Engineer: Which two sequences are we starting from?

Analyst: The target is an acyl carrier protein from *Streptomyces*, possibly one domain of a longer chain; such proteins carry growing acyl chains during biosynthesis. The binder is a nanobody, numbered here sequentially from its first residue.

Target sequence: MATTASHLIEILSHKFDLGDHITPTTPFTDLDLDSLVLVELAVILSRTYGVPVDESELAEAGTVDEVVALLATKRTAAA
Starting binder sequence: QVQLVETGGGLVQAGGSLRLSCVASGGISGILAMGWFRQAPGKERDFVAGIFVRSGVTYYQDSVKGRFTISRDNAKNTVYLQMNSLKPEDTAVYYCKAVSRLSDSYSDIDEVWGRGTLVTVSS

Predicted complex (target, then binder):
């Protein structure tokens, strides 16, 4: 049931309290993400999905669906 | 459905260079990212490099930064891996990977692999 995109949206909405209308295409620039949020998000995603991710890669992805693509391109096997 | 074909593998001396190509065909409009992995004999398949299709931004495993460059030709739906300063440790089968959305719902991701191309780096 839960997808990578829905998991990311849940983290952004609830853990970081960034709003209830986040979609996979919502630009991160619309969300007031600061560098500390991106650093913490990078730690969470690295641990959850088992791939190294840093805050600069998240910033350059710029949306949830691009972060999903980033994670998927780095993992060895489909989960 | 996306299909991926790698070319450009071969035998090269240490310190040399090689350029791999990966041509994507089929449902290519949904591709979000492409990348390269490699698998050395007796080892797990490891991430090497990736590129976002929309932005062109690249990302790399630390061990290849500064030596390998991923790039994409949007008109040809081709991703390249330029490998410079090759070492015997780079010997592996190199696999192209594409990540695509299955529908307008970004919750559905499809991951597709190529057949691989062998790179052998000799001293």
């Amino acid at each position: 049931m839960a997808t990578t995109a829905s998991h990311l949206i849940e983290i952004l909405s609830h853990k970081f309290d960034l709003g209830d209308h986040i979609t996979p295409t919502t630009p991160f620039t619309d969300l007031d993400l600061d560098s500390l949020v991106l650093v913490e998000l990078a730690v969470i995603l690295s641990r959850t999905y088992g791939v190294p991710v840093d805050e600069s890669e998240l910033a350059e992805a710029g949306t949830v669906d691009e972060v999903v693509a980033l994670l998927a391109t780095k993992r060895t096997a489909a989960a | 459905q996306v299909q991926l074909v790698e070319t450009g593998g071969g035998l090269v001396q240490a310190g040399g260079s090689l350029r791999l190509s990966c041509v994507a065909s089929g449902g290519i409009s949904g591709i979000l990212a492409m990348g390269w992995f490699r698998q050395a004999p007796g080892k797990e398949r490891d991430f090497v490099a990736g590129i976002f299709v929309r932005s062109g931004v690249t990302y790399y495993q630390d061990s290849v930064k500064g030596r390998f460059t991923i790039s994409r030709d949007n008109a040809k739906n081709t991703v390249y891996l330029q490998m410079n300063s090759l070492k015997p440790e780079d010997t592996a089968v190199y696999y192209c990977k594409a990540v695509s959305r299955l529908s307008d719902s970004y919750s559905d991701i499809d991951e597709v692999w190529g057949r691989g191309t062998l790179v052998t780096v000799s001293s």

Engineer: Where does the nanobody sit?

Analyst: Mostly on the target's helical surface from Glu57 to Lys74 and the loop after it. That surface mixes acids (Glu57, Glu60, Asp65, Glu66), small or greasy residues (Ala61, Val68, Ala69, Leu70, Ala72) and, at one end, Thr73, Lys74 and Arg75. All three CDRs touch it, as do framework residues Phe37, Arg45 and Phe47. Everything here is computed: a structure prediction model's view of the interface, not a laboratory assay, decides each outcome.

Engineer: The first mutant combines Val57Asn and Tyr59Trp in CDR2 with Glu111Gln in CDR3. Is it a stronger or a weaker binder than the parent sequence?

Analyst: A weaker one, by prediction, so the parent sequence stays. In the parent, Val57 packs on target Glu60, Tyr59 packs on Glu57, Leu70, Thr73 and Lys74 and hydrogen-bonds to Thr73, and Glu111 forms a salt bridge with Arg75. The mutant has no reliable predicted pose. Glutamine carries no charge, so losing that salt bridge may contribute, but the three substitutions can't be separated.

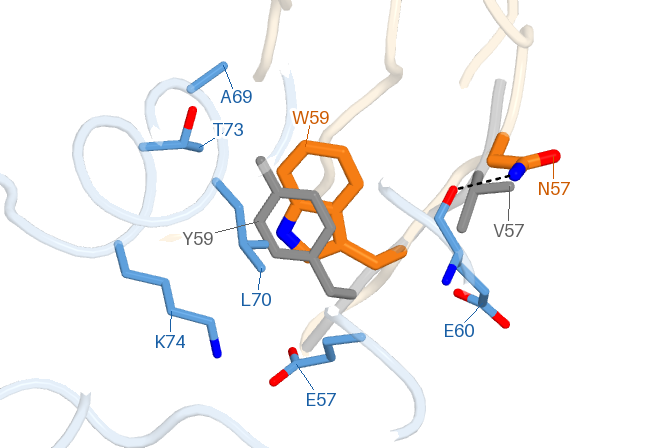
Close-up of Val57Asn and Tyr59Trp near target Glu57, Glu60, Ala69, Leu70, Thr73 and Lys74, with the old side chain gray, the new one orange and the target blue. The close-ups each come from a single predicted structure, whose polar contacts are dashed; only those that persist from model to model count as bonds in the text.

Engineer: Next, Phe52Tyr and Val57Ile in CDR2, with Glu111Arg in CDR3. Would this mutant hold the target more firmly?

Analyst: No, far less firmly, according to the model; the parent sequence is kept. Phe52 starts out packed on Ala61, Glu66 and Leu70, Val57 on Glu60, and Glu111 is paired with Arg75. The new placement is too uncertain to read. Arginine at 111 would set positive against positive at Arg75, a plausible part of the loss.

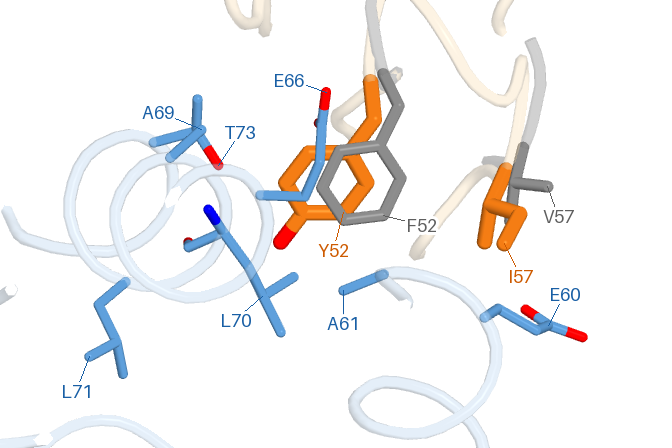
Close-up of Phe52Tyr and Val57Ile, laid onto the earlier design's pose, near target Glu60, Ala61, Glu66, Ala69, Leu70, Leu71 and Thr73.

Engineer: Tyr59Asn in CDR2, plus Ser107Phe and Glu111Ala in CDR3. Is that an upgrade?

Analyst: No, it's predicted to be a severe downgrade, and it is dropped. Tyr59 supplies both packing and the hydrogen bond to Thr73, Ser107 packs on Thr3, and Glu111 holds Arg75. No trustworthy pose emerges for the mutant. Asparagine lacks tyrosine's aromatic ring, which probably costs packing, though the other two substitutions may matter as much.

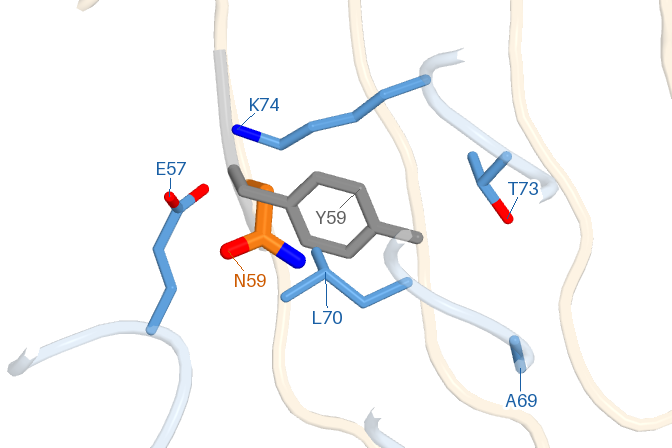
Close-up of Tyr59Asn near target Glu57, Ala69, Leu70, Thr73 and Lys74.

Engineer: Leu32Val in CDR1, with Val99Ile and Tyr106Leu in CDR3. Does this improve binding?

Analyst: No, the prediction is worse binding, and the parent sequence stands. Leu32 packs on Ala69, Val99 on Ala72 and Thr73, and Tyr106 on Pro24 and Asp65. The model can't place the mutant confidently. Leucine at 106 has no aromatic ring or hydroxyl, a possible cause that this combination doesn't isolate.

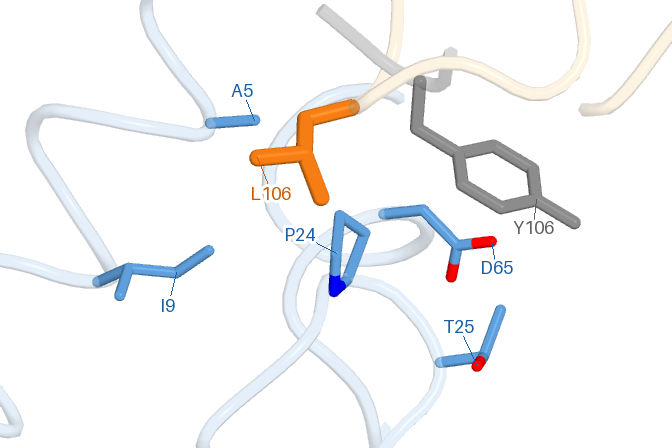
Close-up of Tyr106Leu, laid onto the earlier design's pose, near target Ala5, Ile9, Pro24, Thr25 and Asp65.

Engineer: Met34Thr in CDR1, with Ile109Val and Glu111Asp in CDR3. I need a binder at least as good as the parent. Does this clear the bar?

Analyst: No, it falls short in the prediction and goes no further. Met34 only grazes Thr73, Ile109 packs on Val68, and Glu111 bridges to Arg75. The mutant's pose is unclear. Aspartate keeps the negative charge but is shorter, so it may reach Arg75 less well.

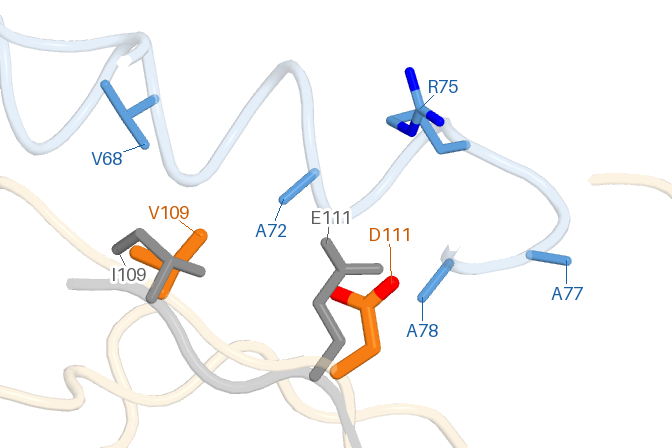
Close-up of Ile109Val and Glu111Asp near target Val68, Ala72, Arg75, Ala77 and Ala78.

Engineer: A single substitution in CDR3, Ser105Tyr. Keep, cut or indifferent?

Analyst: Keep; binding is predicted to improve, and this becomes the parent sequence. Ser105 has no steady target contact, whereas Tyr105 packs on Pro24, Thr25 and Asp65. Nearby, Tyr106 gains a backbone hydrogen bond to Thr3 and packing on Ile9, and Ile109 adds Ala72. Arg54 loses its packing on Glu66. The larger aromatic side chain likely covers surface that serine leaves open.

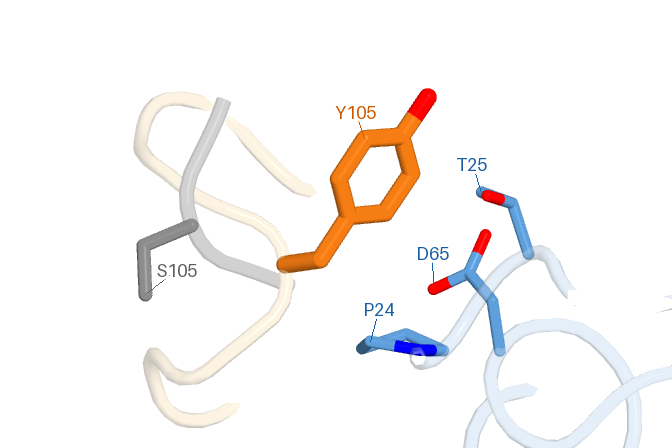
Close-up of Ser105Tyr near target Pro24, Thr25 and Asp65.

Engineer: On that new parent, Ser55Val in CDR2. Stronger or weaker?

Analyst: Much weaker, by prediction, so Ser55 stays. It makes no steady target contact in the parent, and the mutant has no dependable pose. The contacts therefore don't explain the size of the drop.

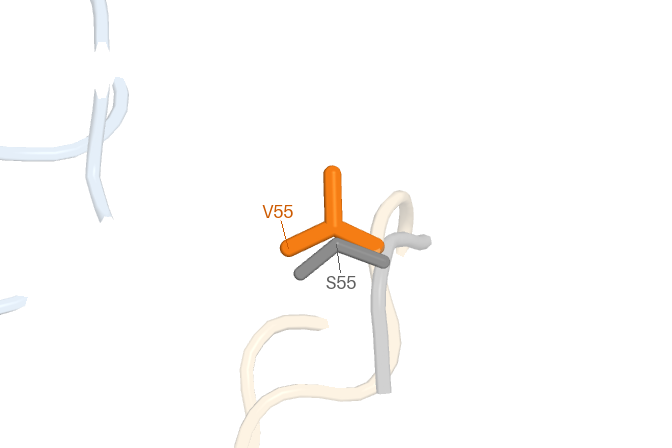
Close-up of Ser55Val, with no target residue close enough to be drawn.

Engineer: Tyr105Asp, at the CDR3 position that was just changed. Would the binder hold on more firmly?

Analyst: No, less firmly, the model predicts; Tyr105 remains. Asp105 loses the packing on Pro24, Thr25 and Asp65. Tyr106 gives up its hydrogen bond to Thr3 and its contact with Ile9, and Tyr59 loses Glu57. New packing by Ala33 and Val99 on Thr73, and by Tyr106 on Asp65, doesn't make up for it. The small, charged side chain lacks the ring that did the packing.

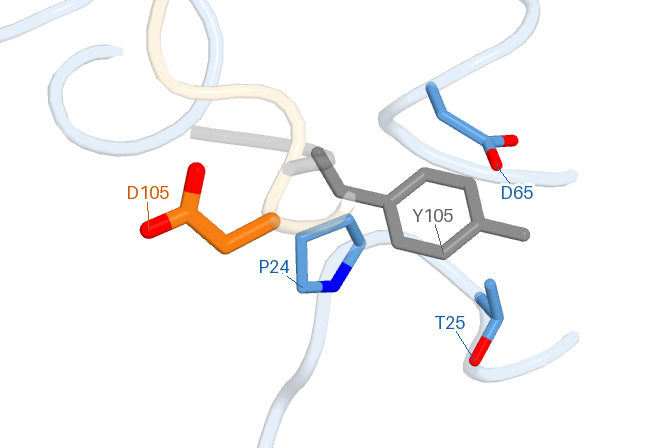
Close-up of Tyr105Asp near target Pro24, Thr25 and Asp65.

Engineer: Ile109Val alone, in CDR3. Is it an upgrade?

Analyst: No, it's a predicted sideways move, and the parent sequence is unchanged. Ile109 packs on Val68 and Ala72; Val109 touches them and Arg75 only lightly. Meanwhile Phe47 and Val99 pick up Thr73, and Asp108 picks up Thr3. Valine is smaller but still greasy, and those gains may offset the thinner contact.

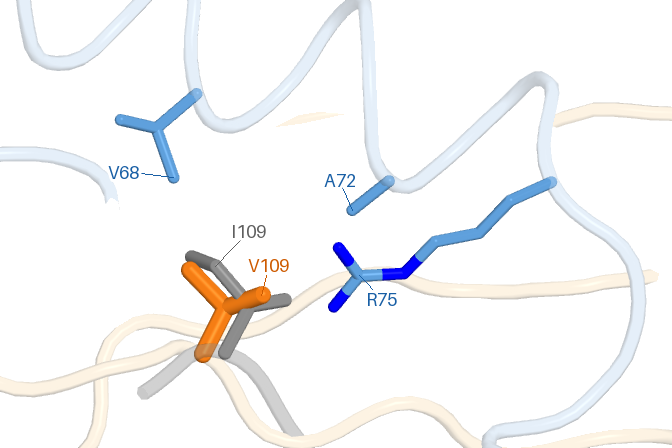
Close-up of Ile109Val near target Val68, Ala72 and Arg75.

Engineer: Gly50His in CDR2, with Arg101Pro and Tyr105Lys in CDR3. Does this improve binding?

Analyst: No, it is predicted to be far worse, and it is set aside. Gly50 merely brushes Thr73, but Arg101 has a salt bridge with Asp65 and Tyr105 packs on Pro24, Thr25 and Asp65. The mutant's pose can't be trusted. Proline can't replace arginine's charge, one likely loss among three changes.

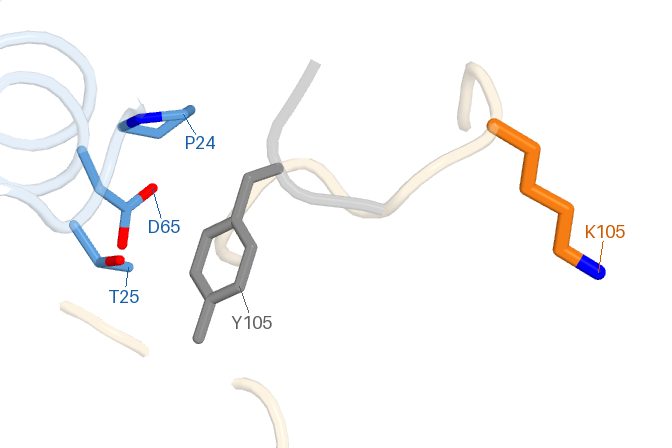
Close-up of Tyr105Lys, laid onto the earlier design's pose, near target Pro24, Thr25 and Asp65.

Engineer: Phe52Ile in CDR2, with Tyr105Leu and Glu111His in CDR3. Does it at least match the parent?

Analyst: No, it falls far short in the prediction, and the parent sequence holds. Ile52 packs on Ala69 but loses Ala61, Glu66 and Leu70. Leu105 has no steady contact. His111 packs on Ala72, Ala77 and Ala78 without the salt bridge to Arg75, and Tyr59 loses both its packing on Thr73 and its hydrogen bond there. The damage is spread out, so no single substitution can be blamed.

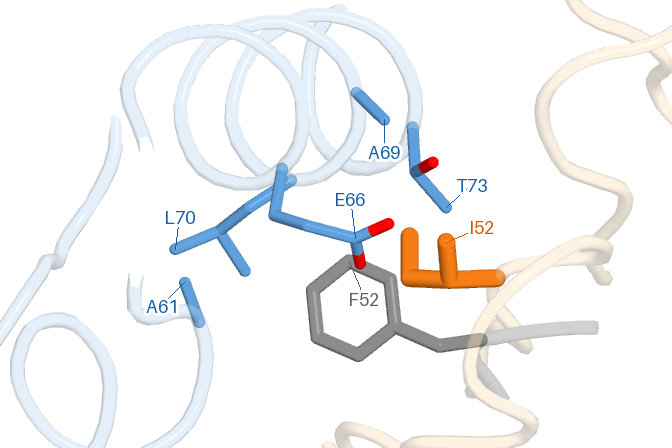
Close-up of Phe52Ile near target Ala61, Glu66, Ala69, Leu70 and Thr73.

Engineer: Leu32His in CDR1, Phe52His in CDR2 and Asp108Gln in CDR3. Keep, cut or indifferent?

Analyst: Cut; binding is predicted to worsen greatly. Leu32 packs on Ala69 and Phe52 on Ala61, Glu66 and Leu70, while Asp108 has only slight contact with Thr3. The mutant gives no firm pose. Polar histidines probably suit the Ala69 and Leu70 surface poorly.

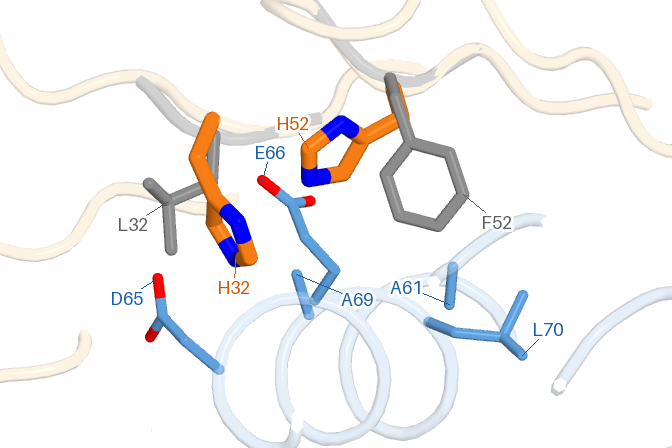
Close-up of Leu32His and Phe52His, laid onto the earlier design's pose, near target Ala61, Asp65, Glu66, Ala69 and Leu70.

Engineer: Three CDR2 substitutions: Phe52Leu, Ser55Val again, and Val57Ala. Stronger or weaker?

Analyst: Much stronger, by prediction, and all three are carried into the new parent sequence. Leu52 keeps Ala61 and Leu70 and exchanges Glu66 for Ala69. Val55 now packs on Glu66, as does Arg54, and Ala57 still packs on Glu60. Val99 gains Thr73. There are costs: Arg101's salt bridge with Asp65, Tyr105's packing on Thr25 and Tyr106's hydrogen bond to Thr3. Ser55Val did badly alone, so its value seems to depend on its surroundings; the trio shares the credit.

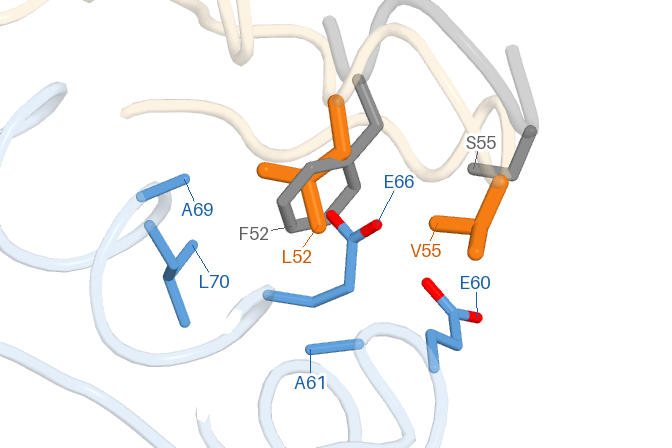
Close-up of Phe52Leu and Ser55Val near target Glu60, Ala61, Glu66, Ala69 and Leu70.

Engineer: From there, Val55Thr in CDR2, with Ser100Val and Tyr105Asp in CDR3. Would it hold more firmly?

Analyst: No, far less firmly in the model's estimate, so the parent is retained. Thr55 swaps Val55's packing on Glu66 for faint contact with Glu60 and Ala61. Positions 100 and 105 have no steady contact before or after. Tyr59 loses its packing and hydrogen bond at Thr73, which may account for much of the drop, but the cause isn't isolated.

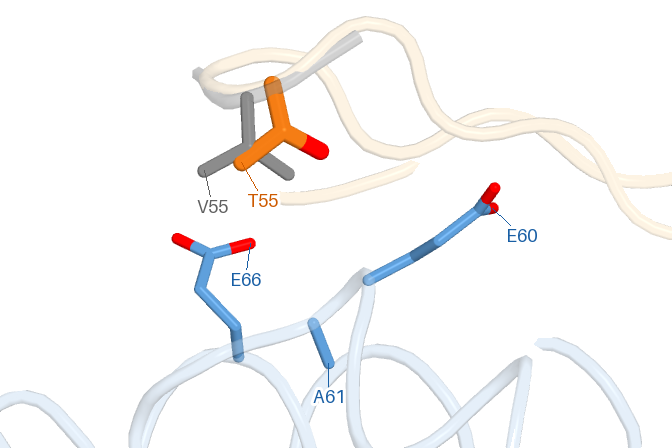
Close-up of Val55Thr near target Glu60, Ala61 and Glu66.

Engineer: Leu32Ile alone, in CDR1. Is it an upgrade?

Analyst: No, the prediction is a sideways move, and Leu32 stays. Leucine touches Ala69 lightly here, and isoleucine packs on it more fully. The two are similar in size and greasiness, which fits the flat result.

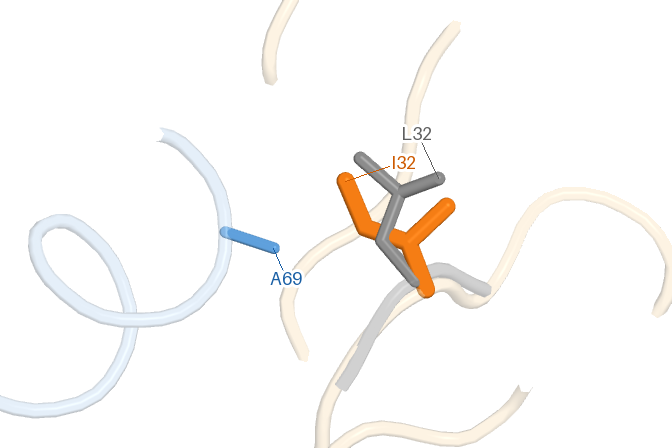
Close-up of Leu32Ile near target Ala69.

Engineer: Leu52Met alone, in CDR2. Does it improve binding?

Analyst: No, it makes predicted binding much worse, and Leu52 is kept. Met52 still packs on Ala69 and Leu70, trading Ala61 for Glu66. The clearer losses are next door: Tyr59 drops its packing and hydrogen bond at Thr73, and Val99 loses Thr73 too. Greasiness alone evidently doesn't satisfy this position; the side chain's shape may matter.

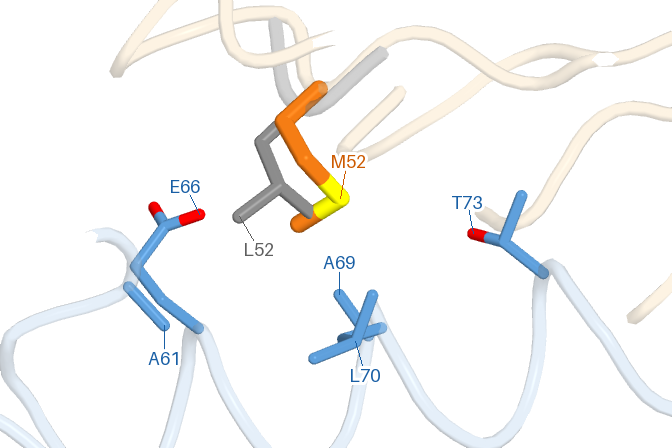
Close-up of Leu52Met near target Ala61, Glu66, Ala69, Leu70 and Thr73.

Engineer: Met34Gln in CDR1, with Ser103Arg and Ile109Val in CDR3. Does this one clear the bar?

Analyst: Yes, and it surpasses the parent in the prediction, so it becomes the new parent sequence. The changed residues themselves do little: Gln34 still grazes Thr73, Arg103 has no steady contact, and Val109 touches Thr3, Val68, Ala72 and Arg75 lightly. Elsewhere, Ala33 packs on Ala69, Phe47 on Thr73, and Arg101 regains its salt bridge with Asp65. That pairing of opposite charges may help, but which substitution brings it about is unknown.

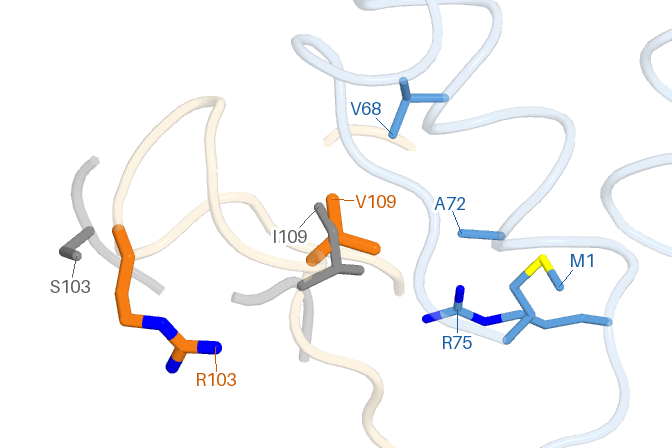
Close-up of Ser103Arg and Ile109Val near target Met1, Val68, Ala72 and Arg75.

Engineer: Ala33Leu in CDR1, Val55Arg in CDR2 and Tyr106His in CDR3. Keep, cut or indifferent?

Analyst: Cut; binding is predicted to be far worse. Leu33 packs on Ala69 and adds Thr73, and His106 keeps Ser6 and gains a hydrogen bond to it. Arg55, though, only skims Glu60, Ala61, Gly62 and Glu66, where Val55 packed on Glu66. The whole pose shifts: Phe37 loses Lys74 and Arg75, and Phe47 loses Lys74. Those framework losses may outweigh the local gains.

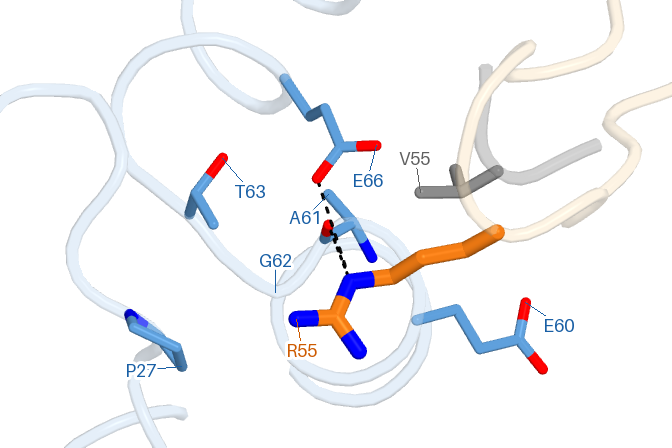
Close-up of Val55Arg near target Pro27, Glu60, Ala61, Gly62, Thr63 and Glu66.

Engineer: So which design ends up best?

Analyst: The parent sequence from before that last mutant. It carries Met34Gln, Phe52Leu, Ser55Val, Val57Ala, Ser103Arg, Ser105Tyr and Ile109Val, and is predicted to bind far better than the start, with a confident interface.

Final binder sequence: QVQLVETGGGLVQAGGSLRLSCVASGGISGILAQGWFRQAPGKERDFVAGILVRVGATYYQDSVKGRFTISRDNAKNTVYLQMNSLKPEDTAVYYCKAVSRLRDYYSDVDEVWGRGTLVTVSS

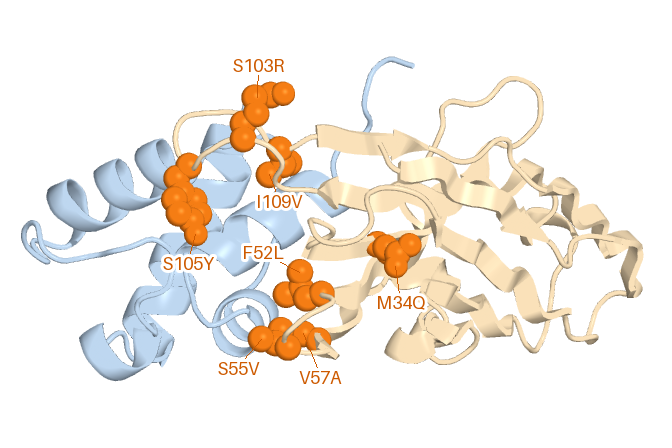
The whole final complex, with the target pale blue, the binder pale orange and the side chains that differ from the start shown as orange spheres.

Engineer: What does this target want from a binder?

Analyst: The predictions favor a greasy CDR2 centre. Leucine at 52 packs on Ala61, Ala69 and Leu70; methionine there fails on its own, while tyrosine, isoleucine and histidine fail only in combinations. Valine at 55 works beside Leu52 and Ala57, but not alone in the earlier background.

They also favor keeping Tyr59, which packs around Thr73 and hydrogen-bonds to it. Both replacements fail, though always in company, and several other poor mutants lose its Thr73 contacts.

Charges should be matched: Glu111 with Arg75, Arg101 with Asp65, Arg54 with Glu66. Every change at 111 comes out worse, even aspartate, but never in isolation.

At 105, an aromatic side chain beats serine, and aspartate is worse when tested alone. Position 32 accepts leucine or isoleucine, and 109 accepts isoleucine or valine. Phe37 and Phe47 should stay packed around Thr73 and Lys74.

What to avoid, on these predictions, is polar or charged replacements in the greasy CDR2 patch, loss of the charge at 111, and anything that pulls Tyr59 off Thr73.